# Tuning a minibinder against a lysozyme inhibitor domain

The target was a C-type lysozyme inhibitor domain-containing protein from Alphaproteobacteria.

Target sequence: MTMSRTVCLMAAMSLYGTAALAEIDILSVSFDCENNTQVPISYFNAADGTGAAAMVLEDQLIAMKQVESGSGVRYESVGAAGTYTLRSKGWEATITHQADGSTAPERVLFKDCTSR

Starting binder: MSEAEKIAEEFKEILKEGGDEEILERFEKLVKSGKMDPLMAAIVLFAYKQAREGSKKLRKSIREFLENLEKENA

All structures and affinity changes here were predicted by a model, not measured.

## 1. K6V/F46A/N68E/L69T

In the starting binder, Lys6 touched target Ala22, Phe46 lay against target Ile26 and Phe44, Asn68 hydrogen-bonded to the target's Gly79 backbone, and Leu69 grazed target Val78. Predicted affinity decreased sharply, and no reliable pose emerged. Removing an aromatic ring from a hydrophobic patch is a plausible cause, though the changes came together.

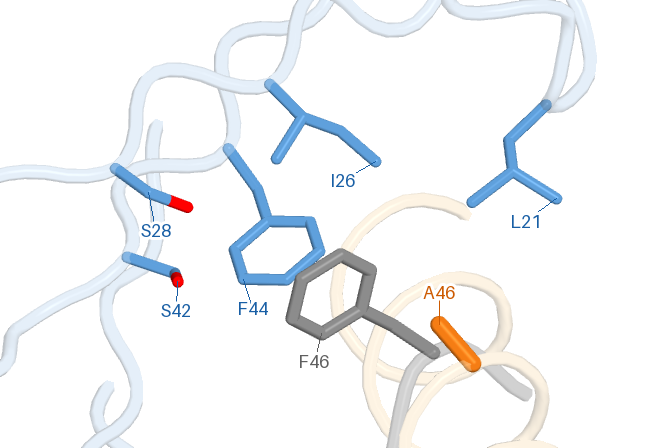
F46A overlaid on the earlier pose near target Ile26 and Phe44, with the old side chain gray, the new one orange and target residues blue. Only one of the repeated predictions is pictured each time, with dashes for its possible hydrogen bonds; the text counts only contacts that most of the models share.

## 2. D37Y/M40V/K57H

Binder Asp37 formed a salt bridge with target Lys65, which binder Met40 also touched, while binder Lys57 met target Asp59. This candidate showed a large decrease in predicted affinity and could not be placed confidently. Tyrosine cannot replace the negative charge, and valine may lack methionine's reach.

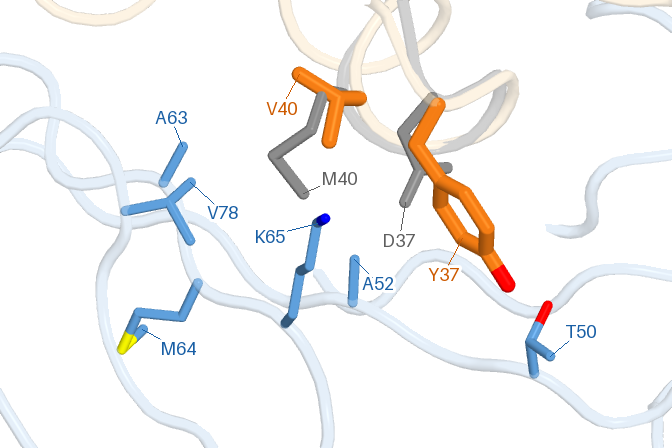
M40V and D37Y overlaid on the earlier pose near target Lys65 and Val78.

## 3. P38E/V44F/F46H/F65T

Binder Pro38 grazed target Ile24, and binder Val44 had no steady partner. Binder Phe46 touched target Ile26 and Phe44, while binder Phe65 covered target Leu61, Ala63, Val78 and Gly79. Predicted affinity increased, making this the current lead.

The new Glu38 rested on target Ile24, and the new Phe44 reached target Leu61. Binder His46 kept target Phe44, and binder Thr65 kept only target Gly79. Binder Leu39 also gained target Ala46, and binder Leu69 settled against target Val78 and Gly79. The ring added at position 44 may have compensated for the one removed at 65.

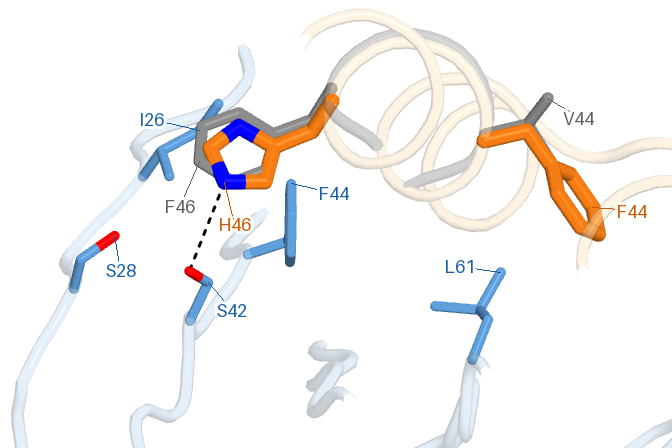
F46H and V44F with target Ile26, Ser42, Phe44 and Leu61.

## 4. E3W/H46M/S55Y

In the current lead, Glu3 touched target Glu23, His46 touched target Phe44, and Ser55 hydrogen-bonded to target Asp59. A steep decrease in predicted affinity followed, with no dependable pose. Losing the ring at 46 or the small hydrogen-bond donor at 55 could have contributed.

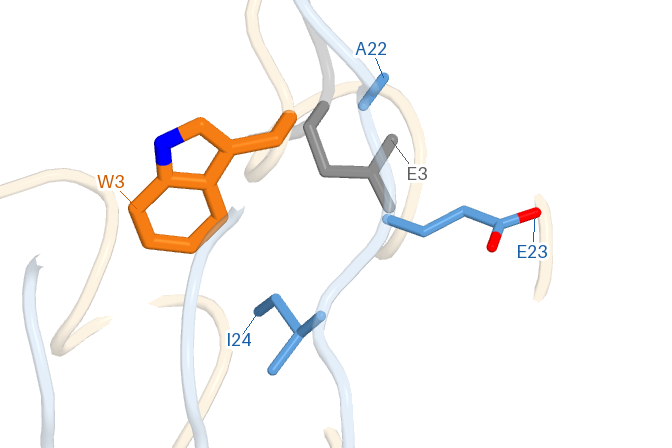
E3W beside target Ala22, Glu23 and Ile24.

## 5. D37P/L39I/F44W/S55Y

Binder Leu39 sat among target Ile24, Phe44, Ala46, Thr50, Gly51 and Ala52. Binder Asp37, Phe44 and Ser55 met target Lys65, Leu61 and Asp59, respectively. Predicted affinity decreased greatly, leaving the pose uncertain. Proline cannot form the salt bridge, and isoleucine's earlier branching may suit the leucine pocket poorly.

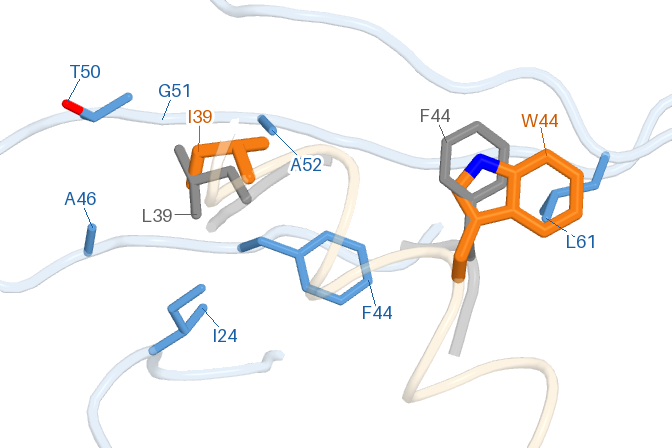
L39I and F44W near target Ile24, Phe44, Ala52 and Leu61.

## 6. Q50V/S55K/T65S

Binder Gln50 grazed target Val56, binder Ser55 bonded to target Asp59, and binder Thr65 lay against target Gly79. The changes strongly decreased predicted affinity. The new Val50 and Lys55 found no steady partners, and Ser65 only brushed target Leu61 and Gly79. The lost hydrogen bond and looser packing are both plausible causes.

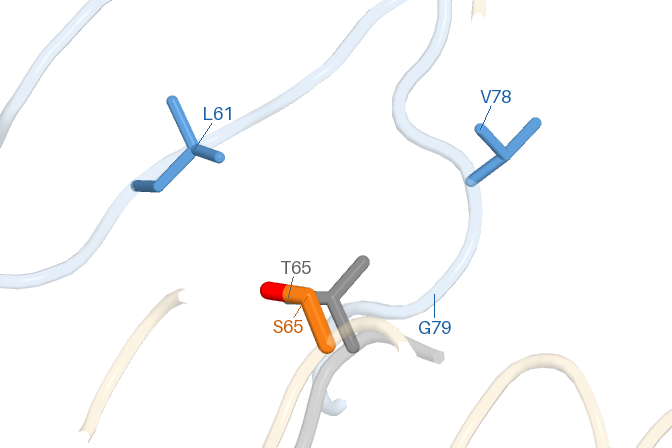
T65S beside target Leu61, Val78 and Gly79.

## 7. I43M/L58N/S61W

Binder Ile43 contacted target Phe44, Ala54, Leu61 and Ala63, and binder Leu58 covered target Val56 and Leu61. Binder Ser61 touched target Gln60 and hydrogen-bonded to the target's Leu61 backbone. Predicted affinity decreased markedly, and the model found no convincing pose. Polar asparagine probably suits these hydrophobic strands poorly, and tryptophan may not fit so near the backbone.

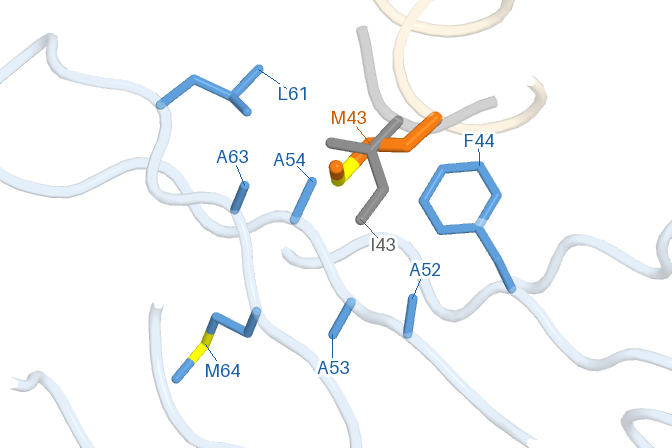
I43M among target Phe44, Ala54, Leu61 and Ala63.

## 8. E3D/S55V/N68Q/L69F

Binder Glu3 touched target Glu23, binder Ser55 and Asn68 hydrogen-bonded to target Asp59 and Gly79, respectively, and binder Leu69 covered target Val78 and Gly79. The result was a large decrease in predicted affinity. The new Asp3 only skimmed target Ala22 and Glu23, and the other replacements made no steady contact. Binder Lys57 and Leu58 also lost their packing, suggesting that the last helix had loosened from the target.

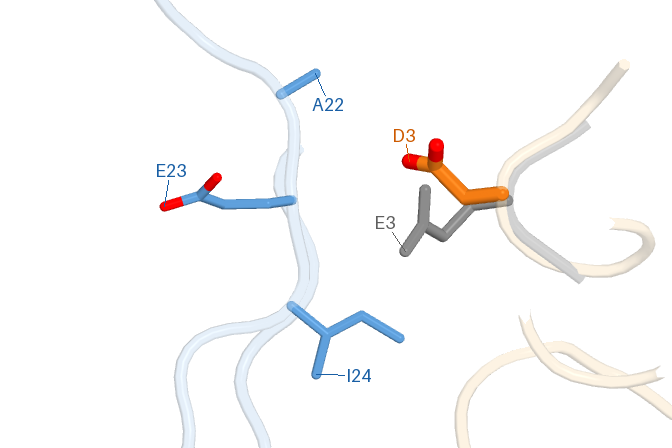
E3D near target Ala22, Glu23 and Ile24.

## 9. E13R/Q50K

Binder Glu13 had no steady target contact, and binder Gln50 only brushed target Val56. Predicted affinity increased, and this candidate became the current lead. Neither new side chain engaged the target consistently, so the contacts do not explain the gain.

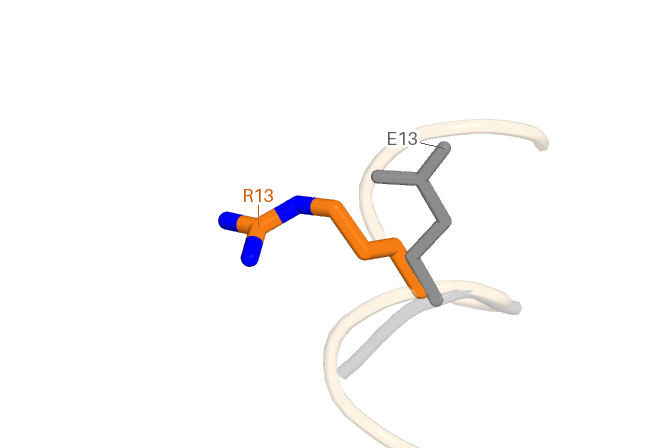
E13R, with no target residue close enough to draw.

## 10. D37L/M40Y/L58I

Binder Asp37 paired with target Lys65, binder Met40 spanned target Lys65 and Val78, and binder Leu58 spanned target Val56 and Leu61. Predicted affinity decreased steeply. The new Leu37 had no steady partner, Tyr40 kept only target Val78, and Ile58 kept only target Val56. Binder Ala42 also lost target Phe44. Releasing target Lys65 and thinning the hydrophobic packing probably both mattered.

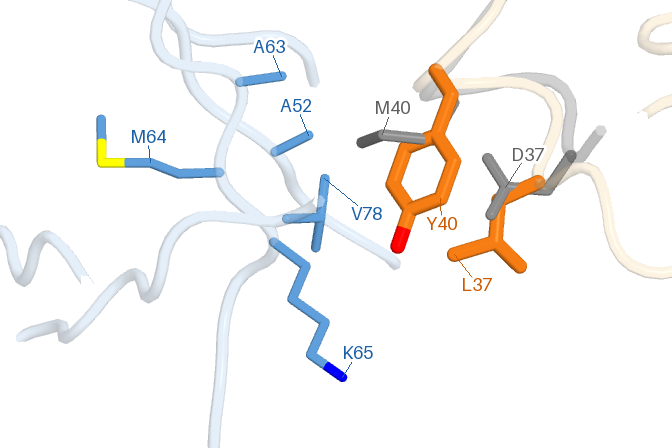
M40Y and D37L near target Lys65 and Val78.

## 11. E3K/K57R/S61N/E64D

Binder Glu3 sat near the like-charged target Glu23, and binder Lys57 touched target Asp59. Binder Ser61 bonded to the target's Leu61 backbone, while binder Glu64 grazed target Gln60. Together, the changes greatly decreased predicted affinity.

The new Arg57 formed a salt bridge with target Asp59, but Lys3 and Asn61 made only glancing contacts, and Asp64 none that lasted. Binder Leu58 also lost target Val56. That loss and the missing backbone hydrogen bond may have outweighed the added charge pair.

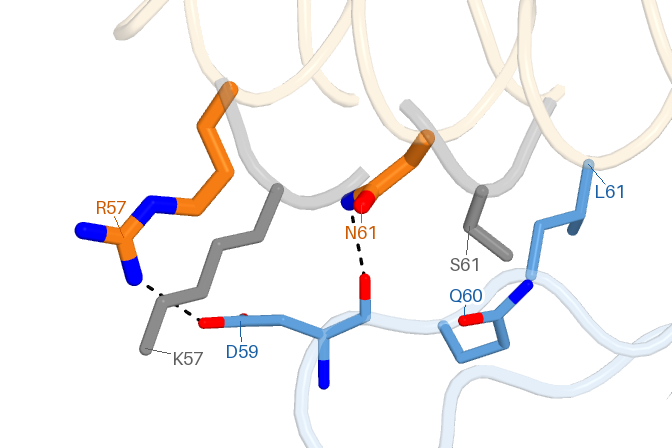
S61N and K57R with target Asp59, Gln60 and Leu61.

## 12. K50E/T65A

Binder Lys50 had no steady partner, while binder Thr65 rested on target Gly79. Predicted affinity decreased substantially. The new Ala65 barely reached that glycine, and binder Leu58 lost target Val56, although binder Lys57 gained a salt bridge to target Asp59. Alanine, like serine, may be too small here, but the charge reversal could also be responsible.

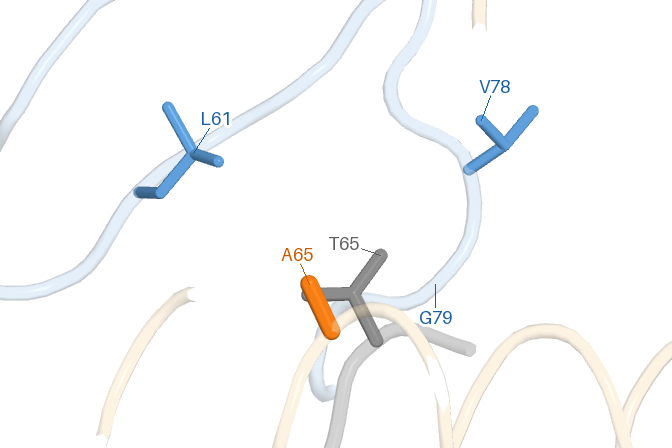
T65A near target Leu61, Val78 and Gly79.

## 13. D37S/L39N/L58F

Binder Asp37 paired with target Lys65, binder Leu39 filled the pocket by target Ile24 and Phe44, and binder Leu58 covered target Val56 and Leu61. There was a sharp decrease in predicted affinity, with no trustworthy pose. Burying a polar amide in that pocket while giving up the salt bridge was probably costly.

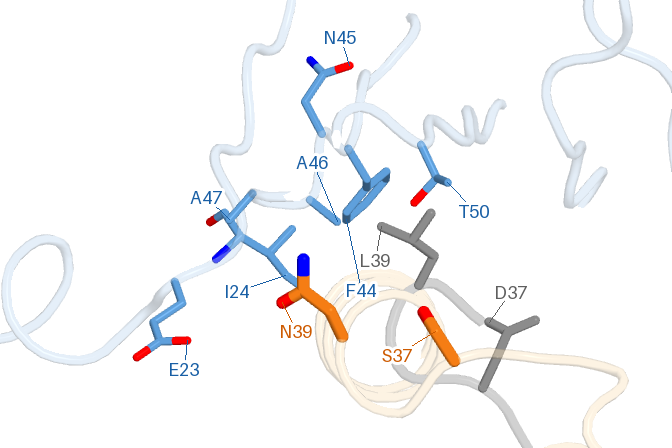
L39N and D37S overlaid on the earlier pose near target Ile24, Phe44 and Ala46.

## 14. E3H/K57R

Binder Glu3 lay against target Glu23, and binder Lys57 against target Asp59. Predicted affinity was essentially unchanged, so the current lead stayed. The new His3 touched target Ala22, Glu23 and Ile24 and hydrogen-bonded to that alanine's backbone, while Arg57 formed a salt bridge with target Asp59. Such polar contacts may barely repay the cost of displacing water.

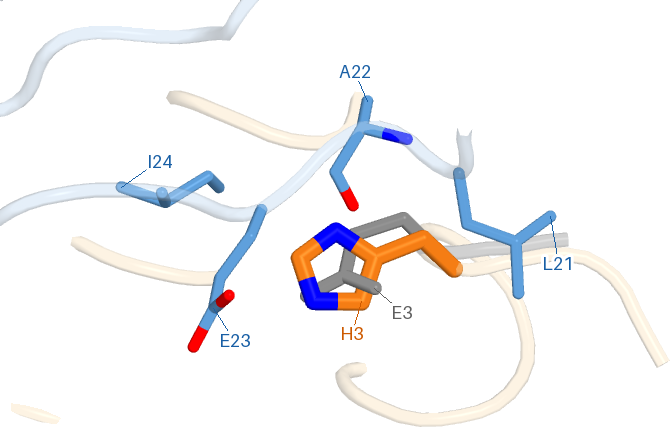
E3H beside target Ala22, Glu23 and Ile24.

## 15. L39R/E64S

Binder Leu39 occupied the pocket lined by target Ile24, Phe44 and Ala52, whereas binder Glu64 only skimmed target Gln60. Predicted affinity decreased drastically, and the binder had no reliable placement. A long, charged arginine in a largely nonpolar pocket is the likelier cause.

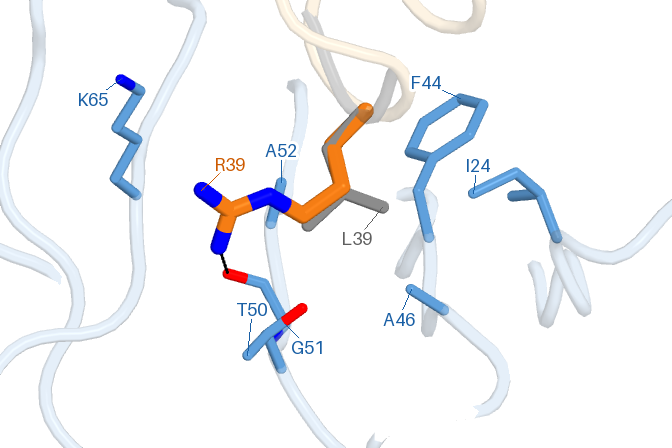
L39R among target Ile24, Phe44, Ala46 and Ala52.

## 16. K6R/I14L/S33G

In the current lead, Lys6, Ile14 and Ser33 had no steady target contacts. These changes increased predicted affinity and were carried forward. The replacements made no steady contacts either, so any explanation, such as a subtle adjustment of the binder's fold, is speculative.

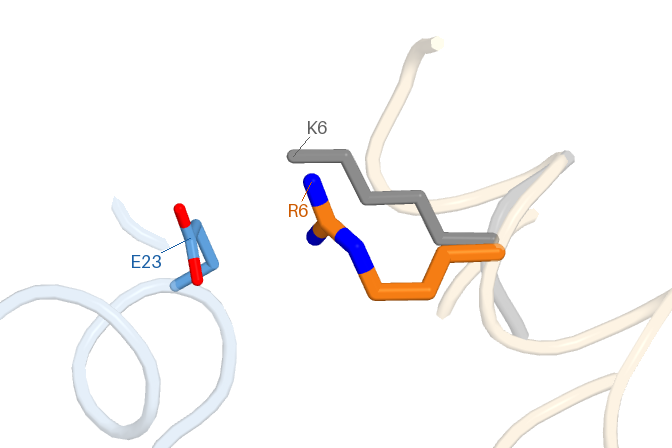
K6R near target Glu23.

## 17. I7Y/M40Y/K57M/I62L

Binder Ile7 touched target Ile24, and binder Met40 spanned target Lys65 and Val78. Binder Lys57 met target Asp59, while binder Ile62 grazed target Leu61. Predicted affinity decreased heavily, and the pose was unresolved. The bulky tyrosines may have crowded the interface, although neither was tested alone.

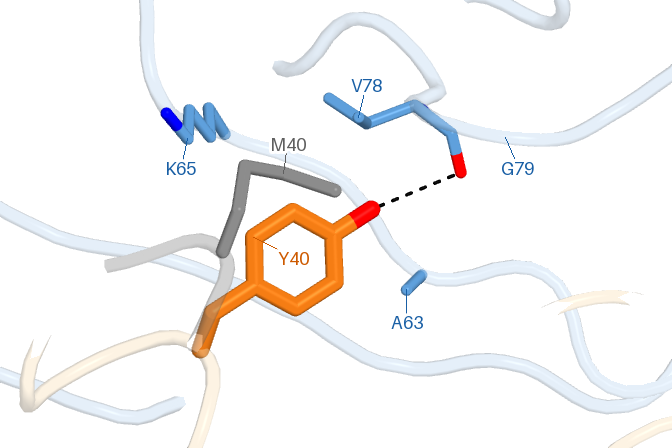
M40Y near target Ala63, Lys65 and Val78.

## What this target wants from a binder

Candidate 16 was the best overall, combining P38E/V44F/F46H/F65T, E13R/Q50K and K6R/I14L/S33G. Its predicted affinity was far above the starting binder's, and its interface was modelled confidently.

Final binder: MSEAERIAEEFKRLLKEGGDEEILERFEKLVKGGKMDELMAAIFLHAYKKAREGSKKLRKSIRETLENLEKENA

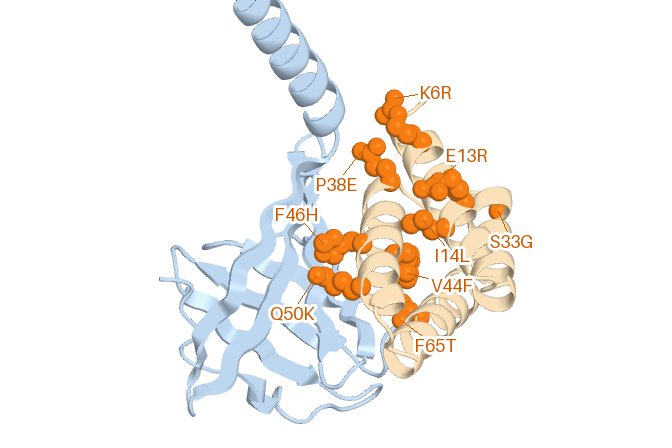
The final complex, with the target pale blue, the binder pale orange and side chains that differ from the start as orange spheres.

The predictions favor a hydrophobic center against the target's strands. Binder Leu39 filled the pocket by target Ile24 and Phe44, while binder Ile43, Phe44, Ala47 and Leu58 gathered around target Leu61. A ring seems preferred at binder position 46, where the final histidine touched target Phe44 and hydrogen-bonded to target Ser42.

Around that center, they favor an acidic Asp37 and a flexible Met40 on the binder, both facing target Lys65, and a small binder Ser61 bonding to the target's Leu61 backbone. At the target's Val78 and Gly79 loop, binder Thr65 and Leu69 supplied packing, while binder Asn68 and Glu72 supplied hydrogen bonds to the backbone.

The predictions disfavored candidates that replaced binder Asp37, Leu39, Met40, Ser55, Leu58 or Ser61, or shrank Thr65, even when some swaps looked conservative. An extra salt bridge to target Asp59 brought no evident benefit, whereas some changes without direct contacts did. Because every candidate combined changes, these preferences for individual positions remain inferences.